User: The site on this target, the Flavobacterium copper resistance protein NlpE, mixes aromatic and polar side chains across strands and loops. How can a nanobody cover the greasy parts while satisfying the polar ones?

Target: MKKFWMLAAAIFALSCSSDDSADDNQSSVKVDGQKYTYEHLLMSDASDFPLSDADAKTTYFYLVEPVPCSGAPCSRPVGMSITIVQPLGQTSLEGTYQFTPGTIPRANVYDHKSQSQSGAGSVTVTRLDNGEYELRFSEDATLVNQGFARSLKGKVKGNFEVIPFDYRTGNGQTN

Starting nanobody: QVQLVESGGGLVQPGRSLRLSCAASGYISSDFSKAWYRQAPGKQRELVASINDDGKTYYADSVKGRFTISRDNGKNTVYLQMNSLKPEDTAVYYCNVPEIQYWGQGTQVTVSS

The two are predicted to dock like this:
């Protein structure tokens, strides 16, 4: 009698919904709606850098673009930098950090492609049980250059490789 | 992409001076620190001098009193004045912006008699 159901159910379920759908395990960063992709995630404790604020703990997060290395010596540029400044004695990077210059705690974002720094908004840092970090931008986050504001949307998530600050020559990665 | 470009290196005799410059090819926040590193043959790269956004400076002990870091008034240019040069100052000198991990390609300084 009626036997046409079996094919319709099989077609729908598998290839569309599980592939590209908003997977919270994936990074998704957009600047004015343009998607940015990062290949390598780095972090560094910059608290010991001479001239770091003596009353603060400073951490850099570096998002490296999938850009072919050219020239010699090769220097692979960071696509986006996220700086977190915390009060001394903080043992966790987790928290929400406003883009308010000169305050502690705070964050700052620099986007190399648009040559813009954070304006409005915040970033929320979450440490996952597997040791990964998620850095999620607030809905009102912006990047600003000379008064021109761009939207900054989304998050970066993954394993951030700890690199020595300043003495690795970009060691292991961008240099 | 924004690039850092060092200039002012060369071959000089001991006791002479050189002035290094580092210019950015585009916008970089004036709130970022600027640093000079050097790497001699067979050695690890080392911090030479740095300057932060409010003008506070740091110098490695080996260069204190001889080298002066400065920056142009809010422009994306940083300088290293190197006086009383010694053979042990021979190295490739790199400009660096730590907050964004930008490095220049370096400029060679050679101090020899």
């Amino acid at each position: 009698m009626k036997k046409f159901w079996m094919l319709a159910a099989a077609i729908f379920a598998l290839s569309c919904s599980s592939d590209d759908s908003a997977d919270d395990n994936q990074s998704s960063v957009k600047v004015d709606g343009q998607k940015y992709t990062y290949e390598h995630l780095l972090m560094s404790d910059a608290s010991d850098f001479p001239l770091s604020d003596a009353d603060a703990k400073t951490t850099y997060f570096y998002l490296v673009e999938p850009v072919p290395c050219s020239g010699a010596p090769c220097s692979r540029p960071v696509g986006m930098s996220i700086t977190i400044v915390q009060p001394l004695g903080q043992t966790s990077l987790e928290g929400t950090y406003q883009f308010t210059p000169g305050t502690i705690p705070r964050a700052n974002v620099y986007d190399h492609k648009s040559q813009s720094q954070s304006g409005a908004g915040s970033v929320t840092v979450t440490r996952l049980d597997n040791g990964e970090y998620e850095l999620r931008f607030s809905e009102d986050a912006t990047l600003v250059n000379q008064g021109f504001a761009r939207s900054l949307k989304g998050k970066v998530k993954g394993n951030f490789e700890v690199i020595p600050f300043d003495y690795r020559t970009g060691n292991g990665q961008t240099n | 992409q924004v690039q850092l470009v060092e200039s002012g290196g060369g071959l000089v005799q001991p006791g002479r001076s050189l002035r290094l410059s580092c210019a950015a090819s585009g916008y970089i926040s004036s709130d970022f620190s600027k640093a000079w590193y050097r790497q001699a043959p067979g050695k690890q790269r080392e911090l030479v001098a740095s300057i932060n956004d409010d003008g506070k400076t740091y110098y490695a002990d080996s260069v204190k009193g001889r080298f002066t870091i400065s920056r142009d008034n809010g422009k994306n240019t940083v300088y290293l004045q190197m006086n009383s040069l010694k053979p042990e100052d021979t190295a490739v000198y790199y400009c660096n912006v730590p907050e964004i991990q930008y490095w220049g390609q370096g400029t060679q300084v050679t101090v020899s008699s």

Model: Burying oily surface helps, provided buried polar groups find hydrogen-bond partners. All structures and outcomes here are model predictions, untested by experiment. Numbering is sequential along each chain, not an antibody scheme. Changed residues are the binder's, and their contact partners are the target's.

User: What about starting with tyrosine in place of Ile51, valine for Thr57, lysine for Asn96 and histidine for Ile100?

Model: Predicted affinity decreases. No reliable complex emerges, so contacts cannot explain why, though Ile100 originally rests against the target's Ser81 and Tyr110, where polar histidine may fit poorly.

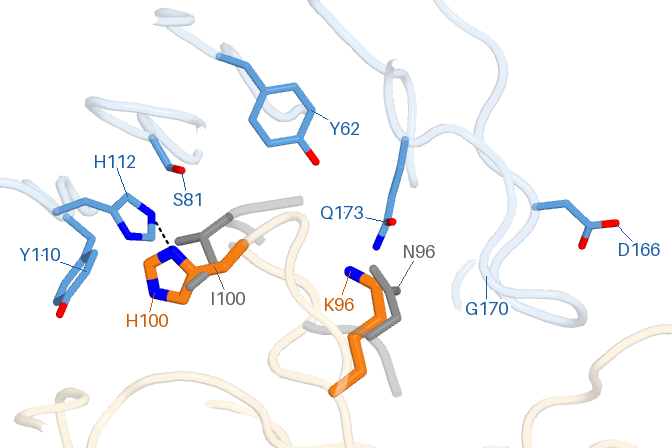
His100 and Lys96 near the target's Ser81, Tyr110 and Gln173, with old side chains gray, new ones orange and target residues blue. Throughout, dashed lines are the polar contacts of just the one model drawn; some don't hold up in repeat predictions, and the text doesn't count them.

User: And serine in place of Phe32, with phenylalanine for Gln101?

Model: Predicted affinity holds steady. Position 32 leaves the target's Tyr110, while Phe101 keeps Tyr62 and adds Val78 and Ile163. Loss and gain may cancel, and the start remains the working design.

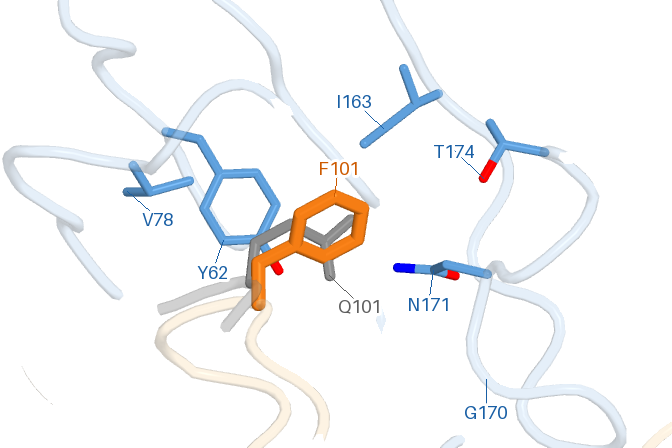
Phe101 with the target's Tyr62, Val78 and Ile163.

User: Glycine in place of Tyr27, proline for Thr57, leucine for Glu99 and methionine for Gln101?

Model: This is predicted to bind about as tightly, and is not kept. The binder shifts, and position 27 loses its backbone hydrogen bonds to the target's Tyr110 and Gln115. Leu99 retains Tyr60, while Met101 adds Val78 and Gln173, perhaps compensating.

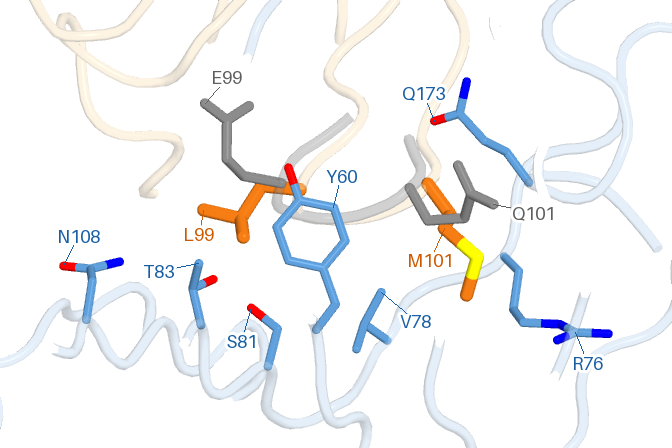
Met101 and Leu99 near the target's Tyr60, Val78 and Gln173.

User: What if glutamate goes in place of Tyr27, with serine for Phe32?

Model: The pair is expected to reduce affinity. The resulting placement is too uncertain to read. Earlier rounds tolerate losing either ring, so the new charge, or weakening both contacts with the target's Tyr110 together, may be responsible.

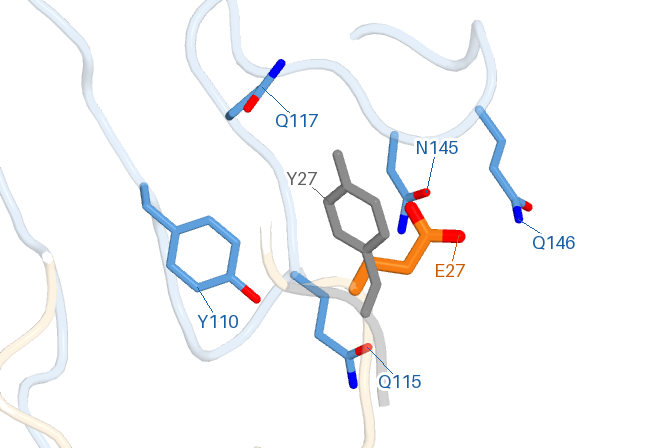
Glu27, overlaid on the earlier pose, near the target's Tyr110 and Gln115.

User: Glutamine in place of Gly26, proline for Glu99 and leucine for Gln101?

Model: Predicted binding is essentially unchanged, so the start stays. Gln26 hydrogen-bonds to the target's Gln115 and Asn145, and Leu101 trades Tyr62 for Phe165. Pro99 keeps Tyr60 but loses the backbone bond to Ser81.

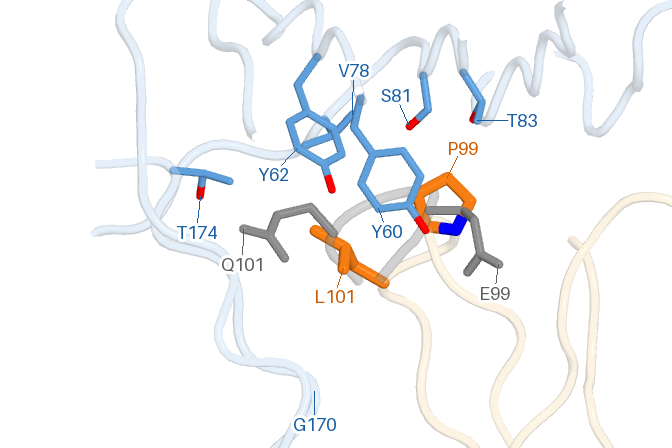
Leu101 and Pro99 near the target's Tyr60, Tyr62 and Ser81.

User: How about leucine in place of Tyr27, phenylalanine for Glu99 and valine for Ile100?

Model: This is predicted to bind far more tightly and becomes the working design. Glu99 lies against the target's Tyr60, whereas Phe99 also reaches Ala46, Phe49 and Phe165, a largely aromatic pocket that plausibly suits a ring better than a charge. Leu27 keeps a backbone bond to Tyr110, and Val100 moves from Ser81 and Tyr110 to His112. No single change can claim the gain.

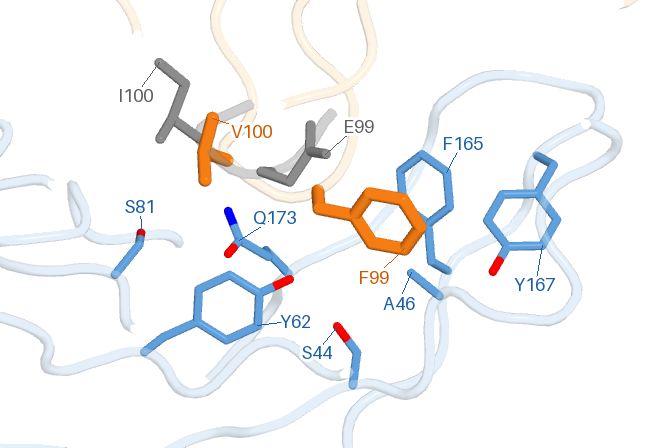
Phe99 and Val100 near the target's Ala46, Tyr62 and Phe165, with the old binder overlaid on the new pose.

User: Tyrosine in place of Asp53, phenylalanine for Thr57 and methionine for Val100?

Model: Predicted affinity decreases sharply. Met100 adds the target's Tyr62 and Val78, but Tyr53 replaces a salt bridge to Arg106 with hydrogen bonding and packing. The binder's Lys56 also loses its salt bridge to the target's Asp55. Lost charge pairing may outweigh the extra contact.

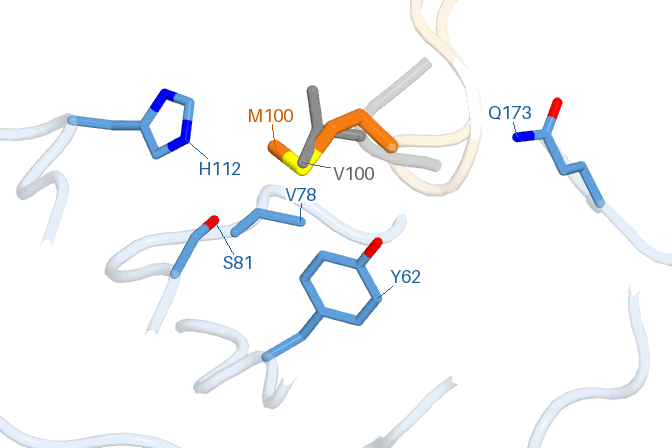
Met100 with the target's Tyr62, Val78 and His112.

User: Threonine in place of Ser30, leucine for Ile51, asparagine for Lys56 and tyrosine for Gln101?

Model: These are predicted to diminish binding. Shorter, neutral Asn56 gives up lysine's links to the target's Asp53 and Asp55. Tyr101 meets Phe165 but drops glutamine's hydrogen bond to the Gly170 backbone. Either polar loss could matter.

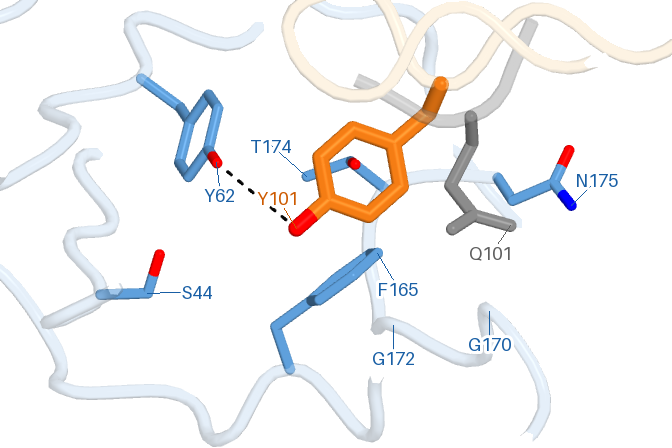
Tyr101 near the target's Phe165 and Gly170.

User: Just valine in place of Pro98?

Model: That is expected to enhance affinity, and it carries forward. Both residues sit against the target's Phe49 and Phe165, but valine frees the backbone, perhaps letting the loop settle. The binder's Phe99 gains a backbone bond to Tyr62 and its Leu47 reaches Tyr167 and Arg168, although the salt bridge from position 53 to Arg106 goes.

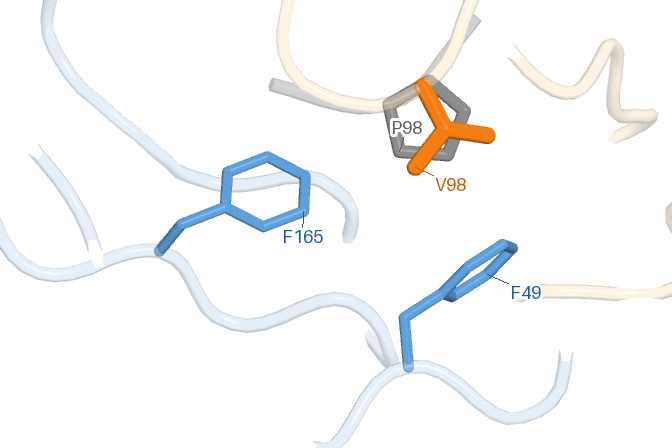
Val98 with the target's Phe49 and Phe165.

User: Glycine in place of Asp31, threonine for Phe32 and alanine for Ile51?

Model: The variant is predicted to bind more weakly. Gly31 forfeits a salt bridge to the target's Arg106, and Thr32 loses the ring's contact with Tyr60 and Tyr110. The smaller side chains probably leave this surface poorly covered.

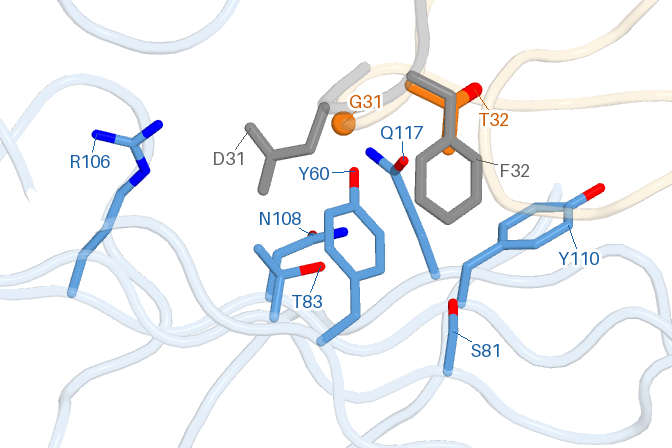
Gly31 and Thr32 near the target's Tyr60, Arg106 and Tyr110.

User: And glycine in place of Ser50 alone?

Model: Predicted affinity decreases. Serine only grazes the target's Phe49 and Leu51, and glycine loses Phe49, while hydrogen bonds appear elsewhere. The contacts explain little, though a small gap or a looser backbone may be the cost.

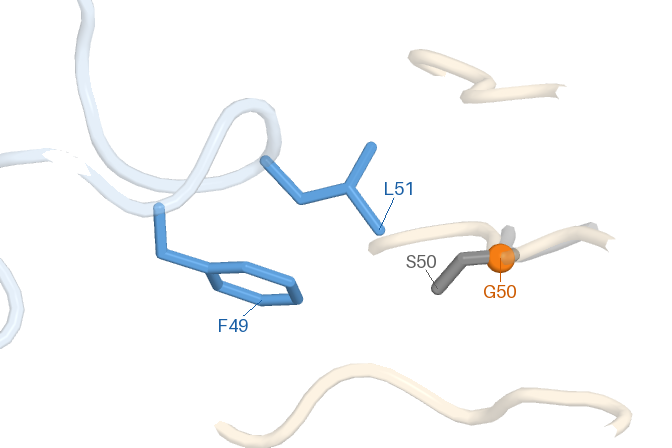
Gly50 near the target's Phe49 and Leu51.

User: Proline in place of Asp31, with glycine for Gln101?

Model: Together they are predicted to boost binding, and both join the working design. The binder repositions, with Pro31 exchanging the target's Arg106 and Asn108 for Tyr110 and Gln117. Proline often sits well against aromatic rings. Gly101 swaps bonds to Gly170 and Gly172 for a backbone bond to Gln173, perhaps letting the chains approach closely.

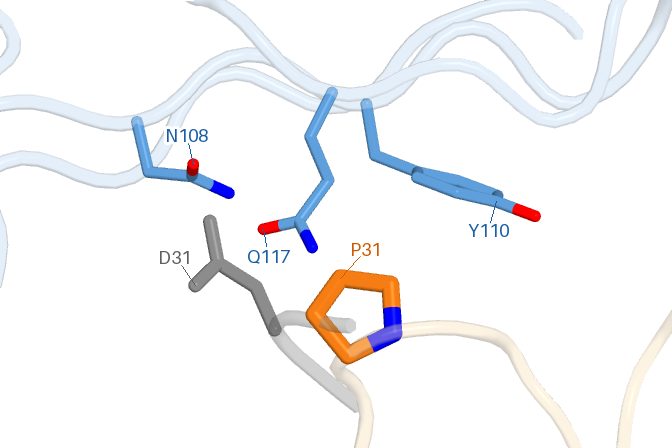
Pro31 with the target's Tyr110 and Gln117, the old binder overlaid on the new pose.

User: Lysine in place of Ser33, and asparagine for both Gly101 and Tyr102?

Model: These are expected to reduce affinity greatly. With no dependable arrangement to inspect, causes are guesses: lysine brings charge to where serine meets the target's Phe49, and Asn101 may disturb the backbone bond to Gln173.

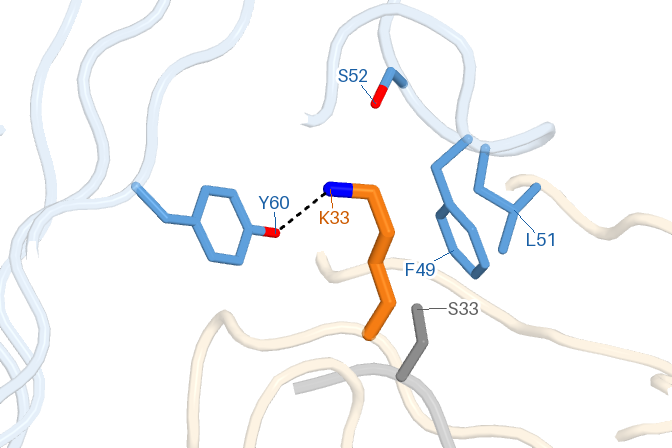
Lys33 near the target's Phe49, Leu51 and Tyr60.

User: Tyrosine in place of Gly26, asparagine for Tyr58 and alanine for Val97?

Model: Predicted affinity falls steeply. All three positions keep their partners, so the cause is unclear. Asn58 may cover the target's Pro50 and Leu51 less well than a ring, and the binder's Phe99 loses its backbone pairing with Thr174.

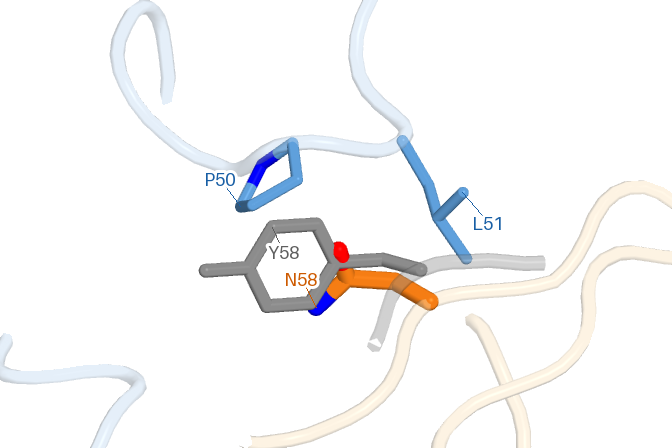
Asn58 with the target's Pro50 and Leu51.

User: Proline in place of Ser33, arginine for Lys34, threonine for Ser50 and isoleucine for Val100?

Model: This set is predicted to bind more tightly and becomes the working design. Thr50 firmly contacts the target's Phe49 and Leu51, which serine only brushes, plausibly through its added methyl. Pro33 stays on Phe49. Ile100 loses Tyr62 but keeps Val78 and backbone bonds to Thr174 and Asn175, while Arg34 finds no lasting partner. Their separate contributions are unknown.

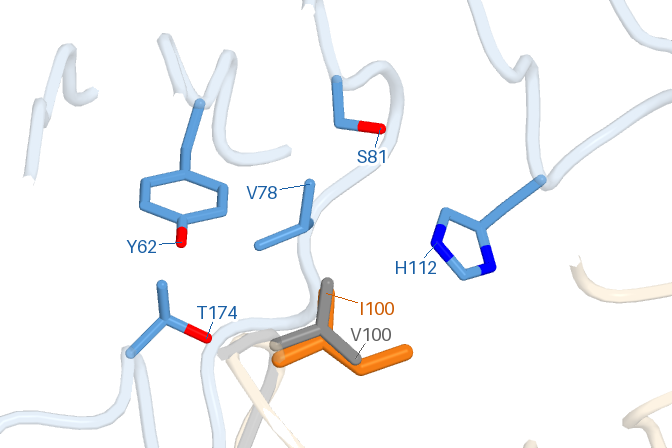
Ile100 near the target's Tyr62, Val78 and Thr174.

User: Phenylalanine in place of Pro33, methionine for Lys56, threonine for Val98 and leucine for Tyr102?

Model: The combination is predicted to diminish binding severely. Thr98 puts a hydroxyl against the target's Phe49 and Phe165, where it may go unsatisfied. Phe33 adds the target's Leu51, but the binder's Asn52 loses its hydrogen bond there, possibly through crowding.

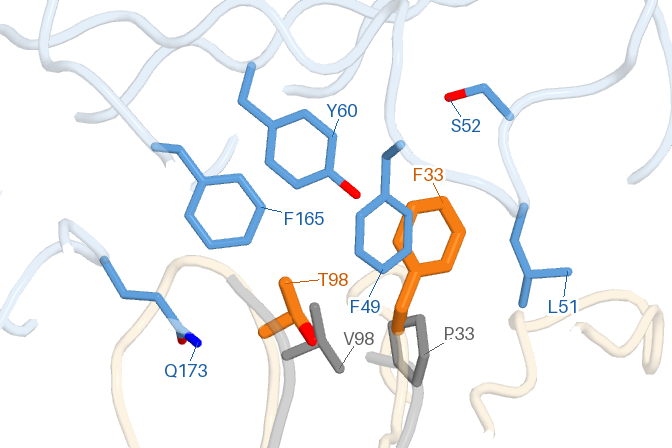
Thr98 and Phe33 near the target's Phe49, Leu51 and Phe165.

User: Which design comes out best?

Model: The working design carrying Leu27, Pro31, Pro33, Arg34, Thr50, Val98, Phe99, Ile100 and Gly101, which is predicted to bind far more tightly than the start.

Final nanobody: QVQLVESGGGLVQPGRSLRLSCAASGLISSPFPRAWYRQAPGKQRELVATINDDGKTYYADSVKGRFTISRDNGKNTVYLQMNSLKPEDTAVYYCNVVFIGYWGQGTQVTVSS

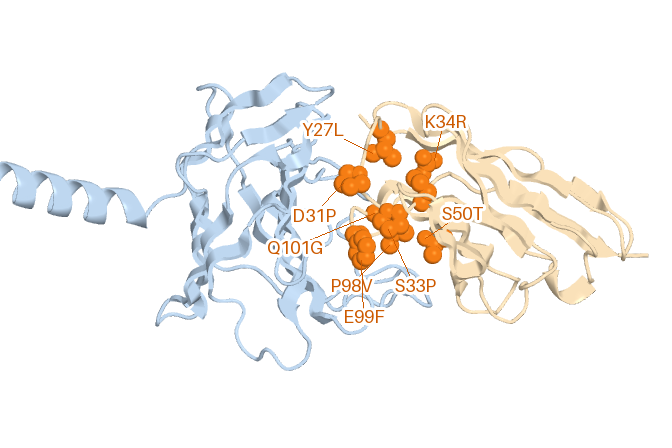
The final complex, target pale blue and binder pale orange, with changed side chains as orange spheres.

User: What does this target want from a binder?

Model: The predictions favor a hydrophobic center in CDR3: valine at 98 against the target's Phe49 and Phe165, phenylalanine at 99 among those rings, Tyr60 and Tyr62, and a branched side chain at 100 beside Val78. The binder's backbone from 99 to Gly101 hydrogen-bonds with the target's Gln173 to Asn175.

Around this center, they favor the binder's Pro31 and Phe32 against the target's Tyr110, and its Pro33, Thr50 and Tyr58 over the target's Phe49 to Leu51. Framework residues Tyr37, Arg45 and Leu47 hold the target's Tyr167 to Asn171 loop.

They disfavor glycine at 50 and, less certainly because those changes come in groups, charge or bulk at 33, a polar group at 98, and losing the ring at 58 or, once Phe99 is present, at 32.